A proline in one of the target's loops makes a good landmark for this site, because the starting binder gathered side chains from two of its helices around that small ring. The target was the probable dual-specificity RNA methyltransferase RlmN from Lentisphaerota, possibly just one domain of it, and the binder was a three-helix miniprotein of 64 residues. Every structure and outcome here was predicted by computer, with no experiment to check it.

The target's sequence was: MRRTTTSIRPGSKRNAKNWSSPLSVEVPKKPFLAGSLREELAAWCVKECMAKFRANQIAEWLYKHGVIDPAEMKNLPLPLRGMLDSRFYAPGSRVTETAGTPGGTEKLLLELFDGETIEMVLIPGREERLTFCLSTQVGCPVQCLFCASGRGGLVRNLSAGEMVEEFLLGSRRAGRRPDNIVFMGIGEGLLNFDELQKTLHILSAPEYFGMSPRRITVSTSGYVPGMLKFAELGKEYTLAISLHAPDDDTRAKIIPGKVRYPISEIMAAADRYLEKAGRMVTLEYTLLDGINDSPAAAQKMARLAREHHAKINLIPYNATDSKFRRPSPKAIAEFEKMISDAGAHVTVRTERGSENAAACGQLRARHGKHRAEKN

The binder began as: GDDDDEFDDEDREILEIYNAEFPDDPLLQFVLRAYENGDPEGFVPAFLIFFKSWTAKIFLKYFS

The two are predicted to dock like this:
């Protein structure tokens, strides 16, 4: 088929060596109170000629009580509350809109210190579980002038302070802390590694929020340099990889070459993660009709997952009438079955809160029971 | 890893598929402009962020 001319034209060669350079963090006029380390608070108190125990009080409000606003820190003297309010963003972010139903999935729109916006999502689950879906970058600003300005409407990294504010503002909205956090909102979090690392420390360390690392998921599109840095943390965070294909030729139909690492390099980084963190990675696989849903693709995925000790999470595509579209229910079921029969860990997300299978042994046991009951 | 620094026709085809489904997505429009300008430093992070947003929308259907 001859390709027709479009308004989209290939650009000229530019800075090829820096294609994976991380975005900068916008420099705030003052620090964020949320996301300040205990030692940073102590240093600030010393600099301001205050007793060090004040830093402990502030840290307890932030990290035990989940309070950012100094006006609510009632065991602090009024002059100190005033200093905190003037010297820090406390908070720099605010919830401007909400969408969804109370008690259901709820999207929060946050306006940041600089007027940019991000989203986060509160996701209720089974057994009263609560998951927060957090962002790591600004990607789609409502006040964007990028058609007129090169930078004002562009993407940027979130600071650790901003990501900690997502957690705290979300917790205040929900009236509780989440059981799970997934960094599956706006951004490729491993491009924002330094700020993400600080955020993960504050979320998980016992002297801060103390969440189990196993309950915190970082998602990546396969940004290998960031995956290697993430592995070297040696912490038991969950790593999810948006792979979507069993081989490079198939992946090239979904992801442009400029952003694509070879699957062999992605899986070598996943092996490093398993070695350092002790956690199996999850390979996310969106099923796309006529692109990645063949029996051969299923066999390749099963082999890849087994060879690298990874889990596969199958996610049928949303749309049914576009170039990228959902396969038939039969094709989805056959794809899952081939992977499961080949001994790989596979699950399919088919509906909210529904779980079909997680591992080969579990799947076979469940299918044996259900087969007998159904017929 | 490929050493080729230039955008090619396969990259354009992928972007056209996304644009047909999401013609009003402002981040994707930024991605397309970076592609047109031959700006990999702008393109790479912007596409990764768009791609994670695309993946997140798919993922969130199974939570909401």
């Amino acid at each position: 088929m001859r390709r027709t001319t479009t308004s989209i034209r290939p650009g000229s060669k530019r800075n090829a060596k820096n294609w994976s350079s991380p975005l900068s963090v916008e420099v705030p006029k003052k620090p964020f109170l949320a996301g300040s380390l205990r030692e940073e608070l102590a240093a600030w108190c010393v600099k301001e000629c205050m007793a060090k125990f004040r830093a402990n009080q502030i840290a307890e409000w932030l990290y035990k009580h989940g309070v950012i606003d100094p006006a609510e820190m009632k065991n602090l003297p009024l002059p100190l509350r005033g200093m905190l309010d003037s010297r820090f963003y406390a908070p720099g972010s605010r919830v401007t809109e909400t969408a969804g139903t109370p008690g259901g999935t709820e999207k929060l729109l946050l306006e940041l210190f600089d007027g940019e916006t991000i989203e986060m999502v509160l996701i209720p689950g089974r057994e009263e579980r609560l998951t927060f879906c957090l962002s790591t970058q600004v990607g789609c600003p409502v006040q964007c002038l990028f058609c007129a300005s090169g930078r004002g409407g562009l993407v940027r990294n979130l600071s650790a302070g901003e990501m900690v504010e997502e957690f705290l503002l979300g917790s205040r909205r929900a009236g509780r802390r989440p059981d799970n956090i997934v960094f599956m909102g706006i951004g490729e979090g491993l491009l924002n590694f330094d700020e993400l690392q600080k955020t993960l420390h504050i979320l998980s360390a016992p002297e801060y929020f103390g969440m189990s690392p196993r309950r915190i998921t970082v998602s990546t599109s396969g940004y290998v340099p960031g995956m290697l840095k993430f592995a070297e943390l040696g912490k038991e965070y969950t790593l999810a990889i948006s792979l979507h294909a069993p081989d490079d030729d198939t992946r090239a139909k979904i992801i442009p070459g400029k952003v694509r690492y070879p699957i062999s390099e992605i899986m070598a980084a996943a092996d490093r993660y398993l070695e350092k963190a002790g956690r199996m990675v999850t390979l996310e696989y969106t099923l796309l009709d006529g692109i990645n849903d063949s029996p051969a693709a299923a066999q390749k995925m099963a082999r890849l997952a087994r060879e690298h000790h990874a889990k596969i999470n199958l996610i049928p595509y949303n749309a049914t009438d576009s170039k990228f579209r959902r396969p038939s229910p039969k094709a989805i079921a056959e794809f899952e079955k081939m992977i499961s029969d080949a001994g790989a860990h596979v699950t399919v997300r088919t509906e909210r809160g529904s779980e079909n299978a997680a591992a080969c042994g579990q799947l076979r046991a469940r299918h044996g029971k259900h087969r007998a009951e159904k017929n | 890893g490929d050493d080729d620094d230039e955008f090619d026709d396969e990259d354009r085809e992928i972007l056209e598929i996304y644009n047909a489904e999401f013609p009003d997505d402002p981040l994707l429009q930024f991605v397309l402009r970076a592609y047109e300008n031959g700006d990999p430093e702008g393109f790479v992070p912007a596409f990764l962020i768009f791609f994670k947003s695309w993946t997140a929308k798919i993922f969130l259907k199974y939570f909401s």

That proline was the target's Pro256, surrounded by the binder's Asp11, Ile14, Phe43 and Phe47. The binder's third helix also ran past the target's Ser219 and Ser242 toward Ile315 and Tyr317. Each design made a few changes to the best binder so far, which we'll call the baseline. All changes were to the binder, and all contact partners named belong to the target.

Once Pro26Ala, Tyr35Val and Lys61Arg were in the sequence, predicted affinity was much lower. In the second helix, position 26 traded Cys140 for Pro141 and Val142, while position 35 had no lasting contact either way. Near the tail, Arg61 added a hydrogen bond to the backbone of Asn318. But the binder moved, and one new bond evidently could not rescue the set.

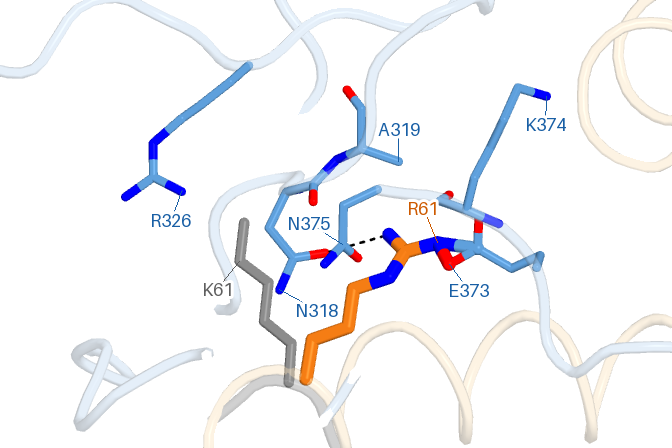
Lys61Arg near the target's Asn318 and Arg326, with the old side chain gray, the new one orange and target residues blue. Here and below, any dashes link polar atoms that lie close in one sampled model; only those that persist from model to model count as bonds in the text.

Engineered into the baseline, Asp8Thr and Pro40Ile loosened predicted binding. Position 8, in the opening loop, had no regular partner before or after. Position 40, in the third helix, switched from Arg14 to Lys258. Losing a proline early in a helix may have mattered, but the contacts gave no clear reason.

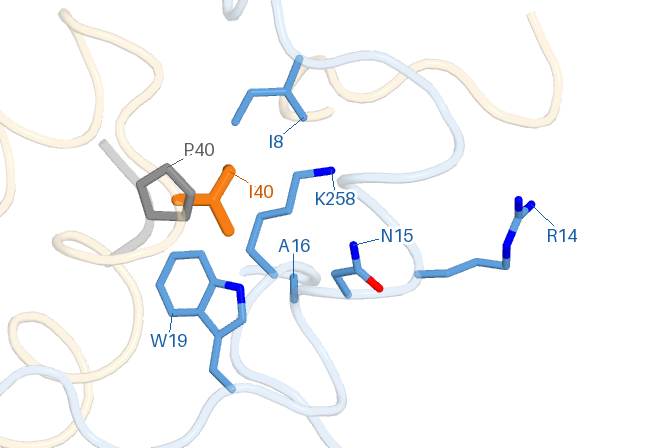
Pro40Ile with the target's Arg14, Trp19 and Lys258.

Then came Tyr18Phe, Lys61Gly and Tyr62Leu, and the computed outcome was an improvement. Phe18, in the first helix, stayed against Phe324 but gave up the hydroxyl's bond to the Ile254 backbone. Gly61 left Asn318 and removed a positive charge from beside Arg326. Leu62 abandoned the tyrosine's backbone bonds to Pro316 and Arg349 and met Cys360 as the binder resettled. Less repulsion and a more flexible tail may have helped, though no change was tested alone. This became the baseline.

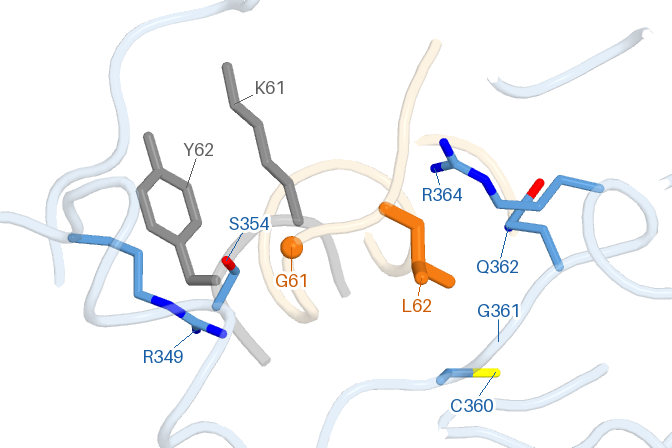
Tyr62Leu and Lys61Gly near the target's Arg349 and Cys360, with the old binder overlaid on the new pose.

With Glu10Asp and Glu21Ala in the first helix, modelled affinity fell sharply. The shorter Asp10 no longer reached Ala252. Ala21 lay against Ser322 and could not make the glutamate's hydrogen bond to Tyr317, and the binder's Trp54 lost its bond to that tyrosine too. Plausibly, an anchor had come loose.

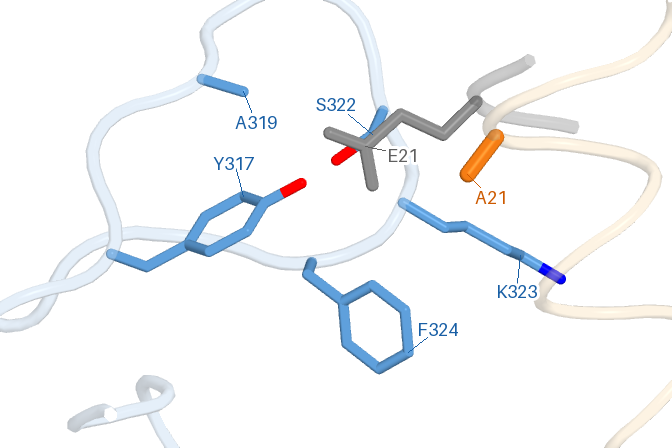
Glu21Ala beside the target's Tyr317 and Ser322.

Introducing Asp8Thr with Lys52Asn tightened predicted binding. Thr8 again found no partner. In the third helix, Lys52 had by now merely rested against Ser219 and Thr220, whereas Asn52 hydrogen-bonded to the backbones of Gly187, Ser219 and Ser221 and to the side chains of Ser219 and Ser242. A short amide that both donates and accepts bonds suits such a polar pocket, making it the likelier contributor. Both changes joined the baseline.

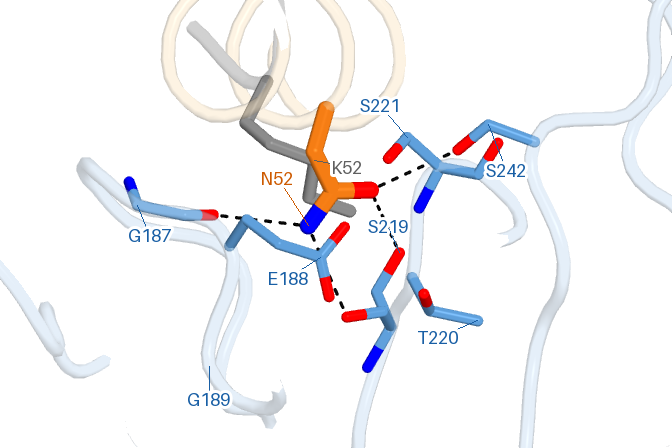
Lys52Asn among the target's Gly187, Ser219, Ser221 and Ser242.

The next changes were Glu13Gln and Pro45Glu, and the predicted result was a steep decline. Position 13 stayed clear of the target. Pro45, in the third helix, had sat against Trp19 and Leu23; Glu45 lost the tryptophan and lay between Leu23 and Leu191 as the binder shifted. A carboxylate among leucines was probably costly.

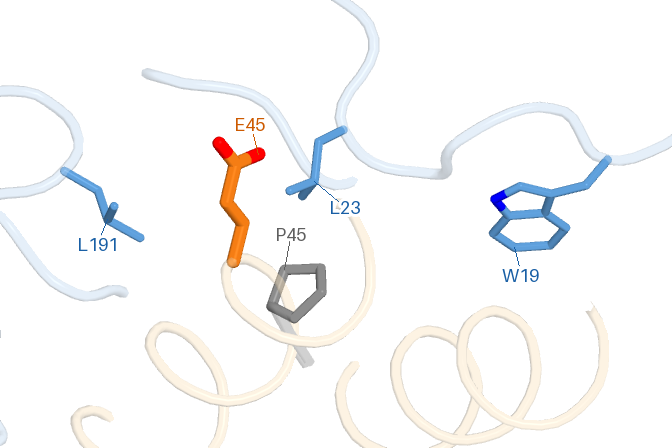
Pro45Glu with the target's Trp19, Leu23 and Leu191.

Once Asp11Tyr, Ile14Trp and Lys57Pro were in place, predicted binding was far weaker. The binder could not be placed reliably, so only the old contacts tell us anything. Asp11 had bonded to the Gly257 backbone, Ile14 had fitted along Lys253 through Pro256, and Lys57 had only grazed Asn375. Large rings may have crowded the first helix's contact, or proline may have broken the third helix.

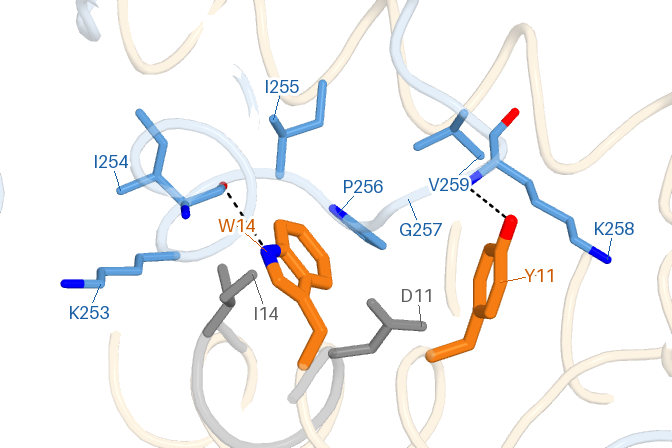
Ile14Trp and Asp11Tyr by the target's stretch from Lys253 to Val259.

Built into the baseline, Arg33Leu and Phe47Ile greatly loosened modelled binding. Leu33, in the second helix, picked up Ala148 where arginine had no consistent partner. But Phe47 had covered Ile255, Pro256 and Val259, and isoleucine kept only Val259. The binder's neighbouring Phe43 lost its hold on Pro256 and Val259 as well, suggesting that this hydrophobic patch needed the broad ring.

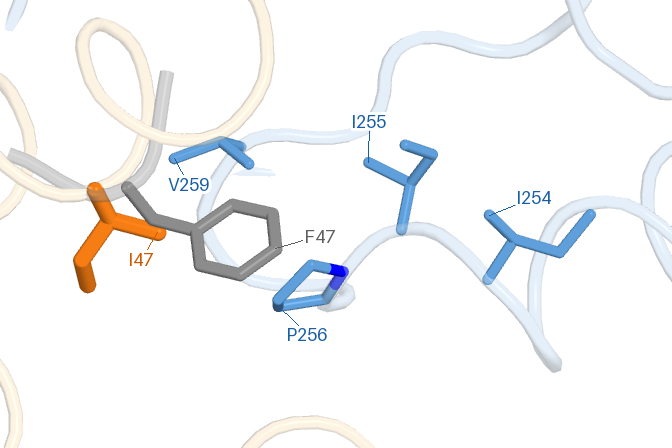
Phe47Ile facing the target's Ile255, Pro256 and Val259.

We come to Val44Ala and Leu62Tyr, for which the computed outcome was a decline. Ala44, in the third helix, kept Trp19 but lost Lys258 and Val259. Leu62 had no stable partner by this stage, while the restored tyrosine bonded to Ser242, His244 and Arg349. Those bonds did not bring a net gain, perhaps because trimming the valine cost more, or because the tyrosine intruded near the pocket of the binder's Asn52.

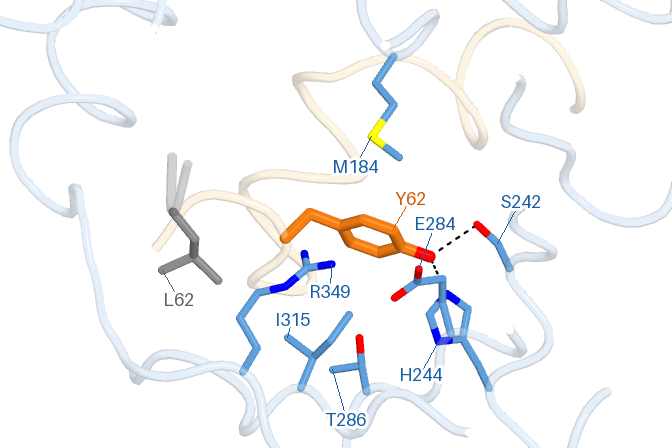
Leu62Tyr near the target's Ser242, His244 and Arg349, with the old binder superimposed on the new pose.

With Asp2Thr and Leu62Asn in the sequence, expected affinity was about the same. Position 2 remained out of contact, and Asn62 only brushed Arg352. Neither end of the chain seemed to contribute much through these positions, and the baseline stayed.

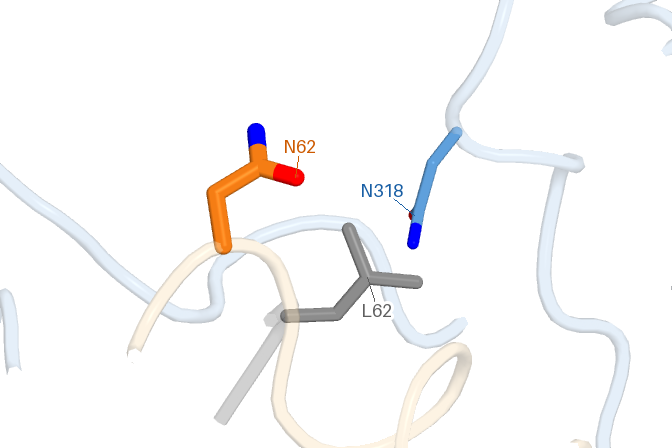
Leu62Asn and the target's Asn318, with the old binder overlaid on the new pose.

Placed together in the first helix, Glu10Arg, Phe18Leu and Glu21Lys loosened predicted binding considerably. Arg10 added Lys253 to the existing Ala252 contact, but Leu18 scarcely reached Phe324, and Lys21 lost the bond to Tyr317. As with Ala21, the binder's Trp54 lost its Tyr317 bond too. That repetition pointed to a role for the glutamate, although it was never changed alone.

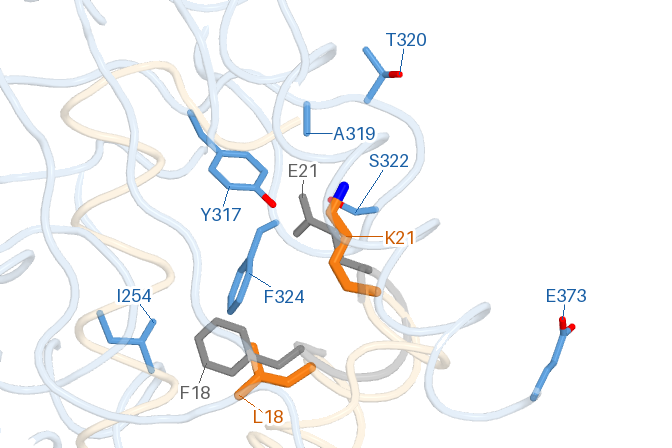
Glu21Lys and Phe18Leu near the target's Tyr317 and Phe324.

In the third helix, the changes Phe59Lys and Leu60Phe brought a predicted improvement. Phe59 had touched Met184, Asn313 and Ile315. Lysine kept Met184 and Ile315 and added a salt bridge to Glu284, a fitting job for a greasy stem with a charged tip. Position 60 kept Ile123 and exchanged Cys133 for Val182, a hydrophobic setting suited to a ring. Either or both could have helped, and the pair entered the baseline.

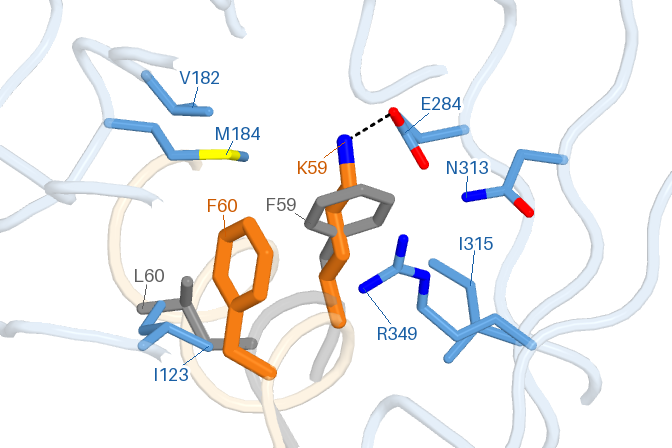
Phe59Lys and Leu60Phe with the target's Ile123, Val182, Met184, Glu284 and Ile315.

Once Asp11Met and Gln29Glu were in, computed affinity was much lower. Position 29, in the second helix, had no lasting contact in either form. Met11 touched Pro256 and Lys258 but could not replace the aspartate's hydrogen bond to the Gly257 backbone. That missing bond was the most plausible cause.

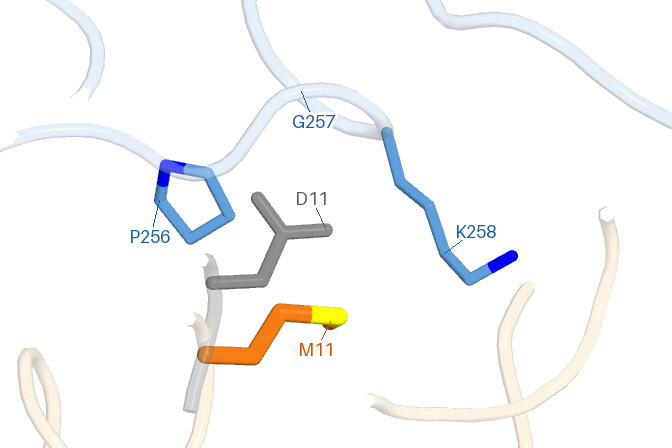
Asp11Met against the target's Pro256, Gly257 and Lys258.

Added to the baseline, Pro23Glu and Leu32Phe weakened modelled binding. Pro23, in the loop after the first helix, had leaned on Arg3, and glutamate formed no lasting pair with that arginine despite its charge. Phe32, in the second helix, lost the leucine's contact with Ile8. Both changes thus let go of the target's N-terminal stretch.

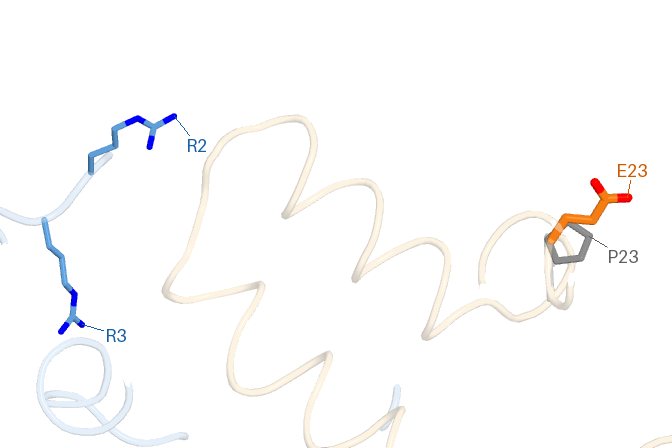
Pro23Glu near the target's Arg2 and Arg3.

With Asp5His and Leu32Lys, the predicted outcome was essentially no change. Asp5 had only skimmed Arg14 and Lys258, while His5 met Ala16 and made a backbone bond to Lys258. Lys32 lost Ile8, just as Phe32 had. Either the histidine compensated or that contact mattered little, which would cast suspicion on Pro23Glu in the previous design. Neither change was kept.

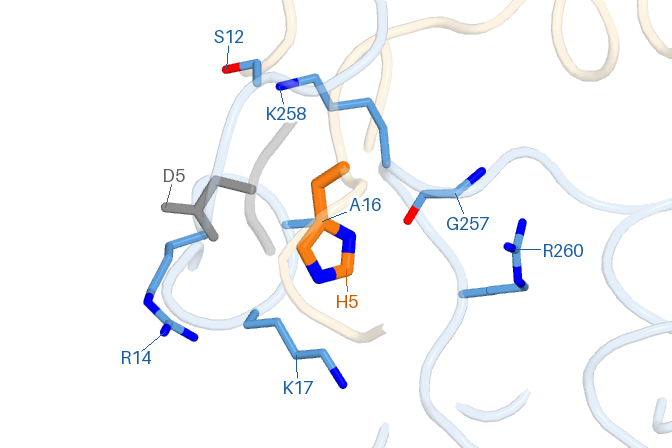
Asp5His among the target's Arg14, Ala16 and Lys258.

With Val44Thr and Leu48Met in the third helix, predicted affinity was roughly unchanged. Threonine, shaped like valine, retained Val259 but lost Lys258. Met48 kept Glu188, Leu191 and Val259 and reached Tyr223, while the backbone bond to Ser221 disappeared. Broadly similar shapes seemed tolerable here, and the baseline stood.

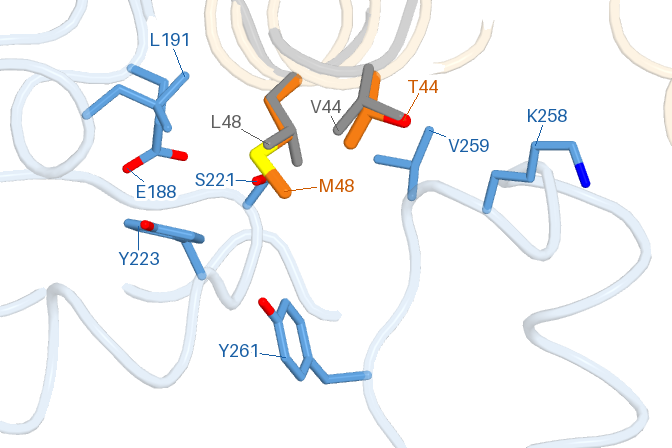
Leu48Met and Val44Thr with the target's Leu191, Tyr223, Lys258 and Val259.

The best design overall was therefore the one that introduced Phe59Lys and Leu60Phe, on top of Asp8Thr, Tyr18Phe, Lys52Asn, Lys61Gly and Tyr62Leu. It was predicted to bind far better than the start, with a confidently modelled interface.

Its sequence was: GDDDDEFTDEDREILEIFNAEFPDDPLLQFVLRAYENGDPEGFVPAFLIFFNSWTAKIKFGLFS

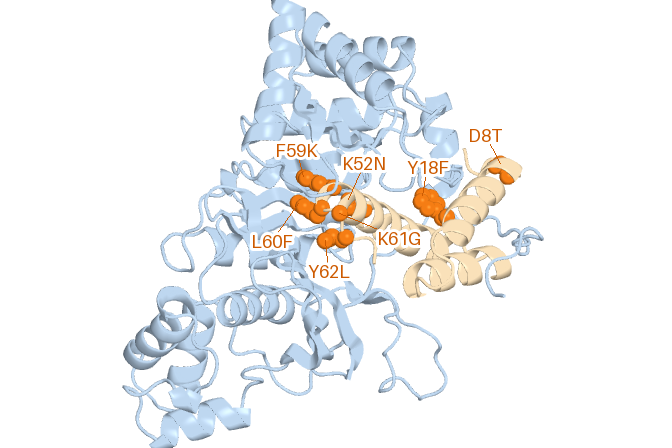
The final complex, with the target pale blue, the binder pale orange and side chains that differ from the start shown as orange spheres.

So what did this target want? Bearing in mind that changes always came in groups, the predictions favored hydrophobic cover from the binder's Ile14, Phe43 and Phe47 around the target's Pro256, with Asp11 bonding to the Gly257 backbone beside it. They favored Glu21 and Trp54 holding Tyr317, and a ring at 18 against Phe324. Along the third helix, they favored medium-sized, uncharged side chains at 44 and 48, proline at 45, a small amide at 52 for the serine-lined pocket, lysine at 59 for Glu284, and phenylalanine at 60 against Ile123 and Val182. Glycine at 61 accompanied a gain, and 62 accepted leucine or asparagine.

The predictions argued against bulky replacements at 11 and 14, a charge at 45, proline at 57, smaller side chains at 44 or 47, and giving up the hydrogen bonds at 11 and 21. They also gave little reason to chase extra bonds from the tail, since designs that added them at 61 or 62 were still predicted to bind less well.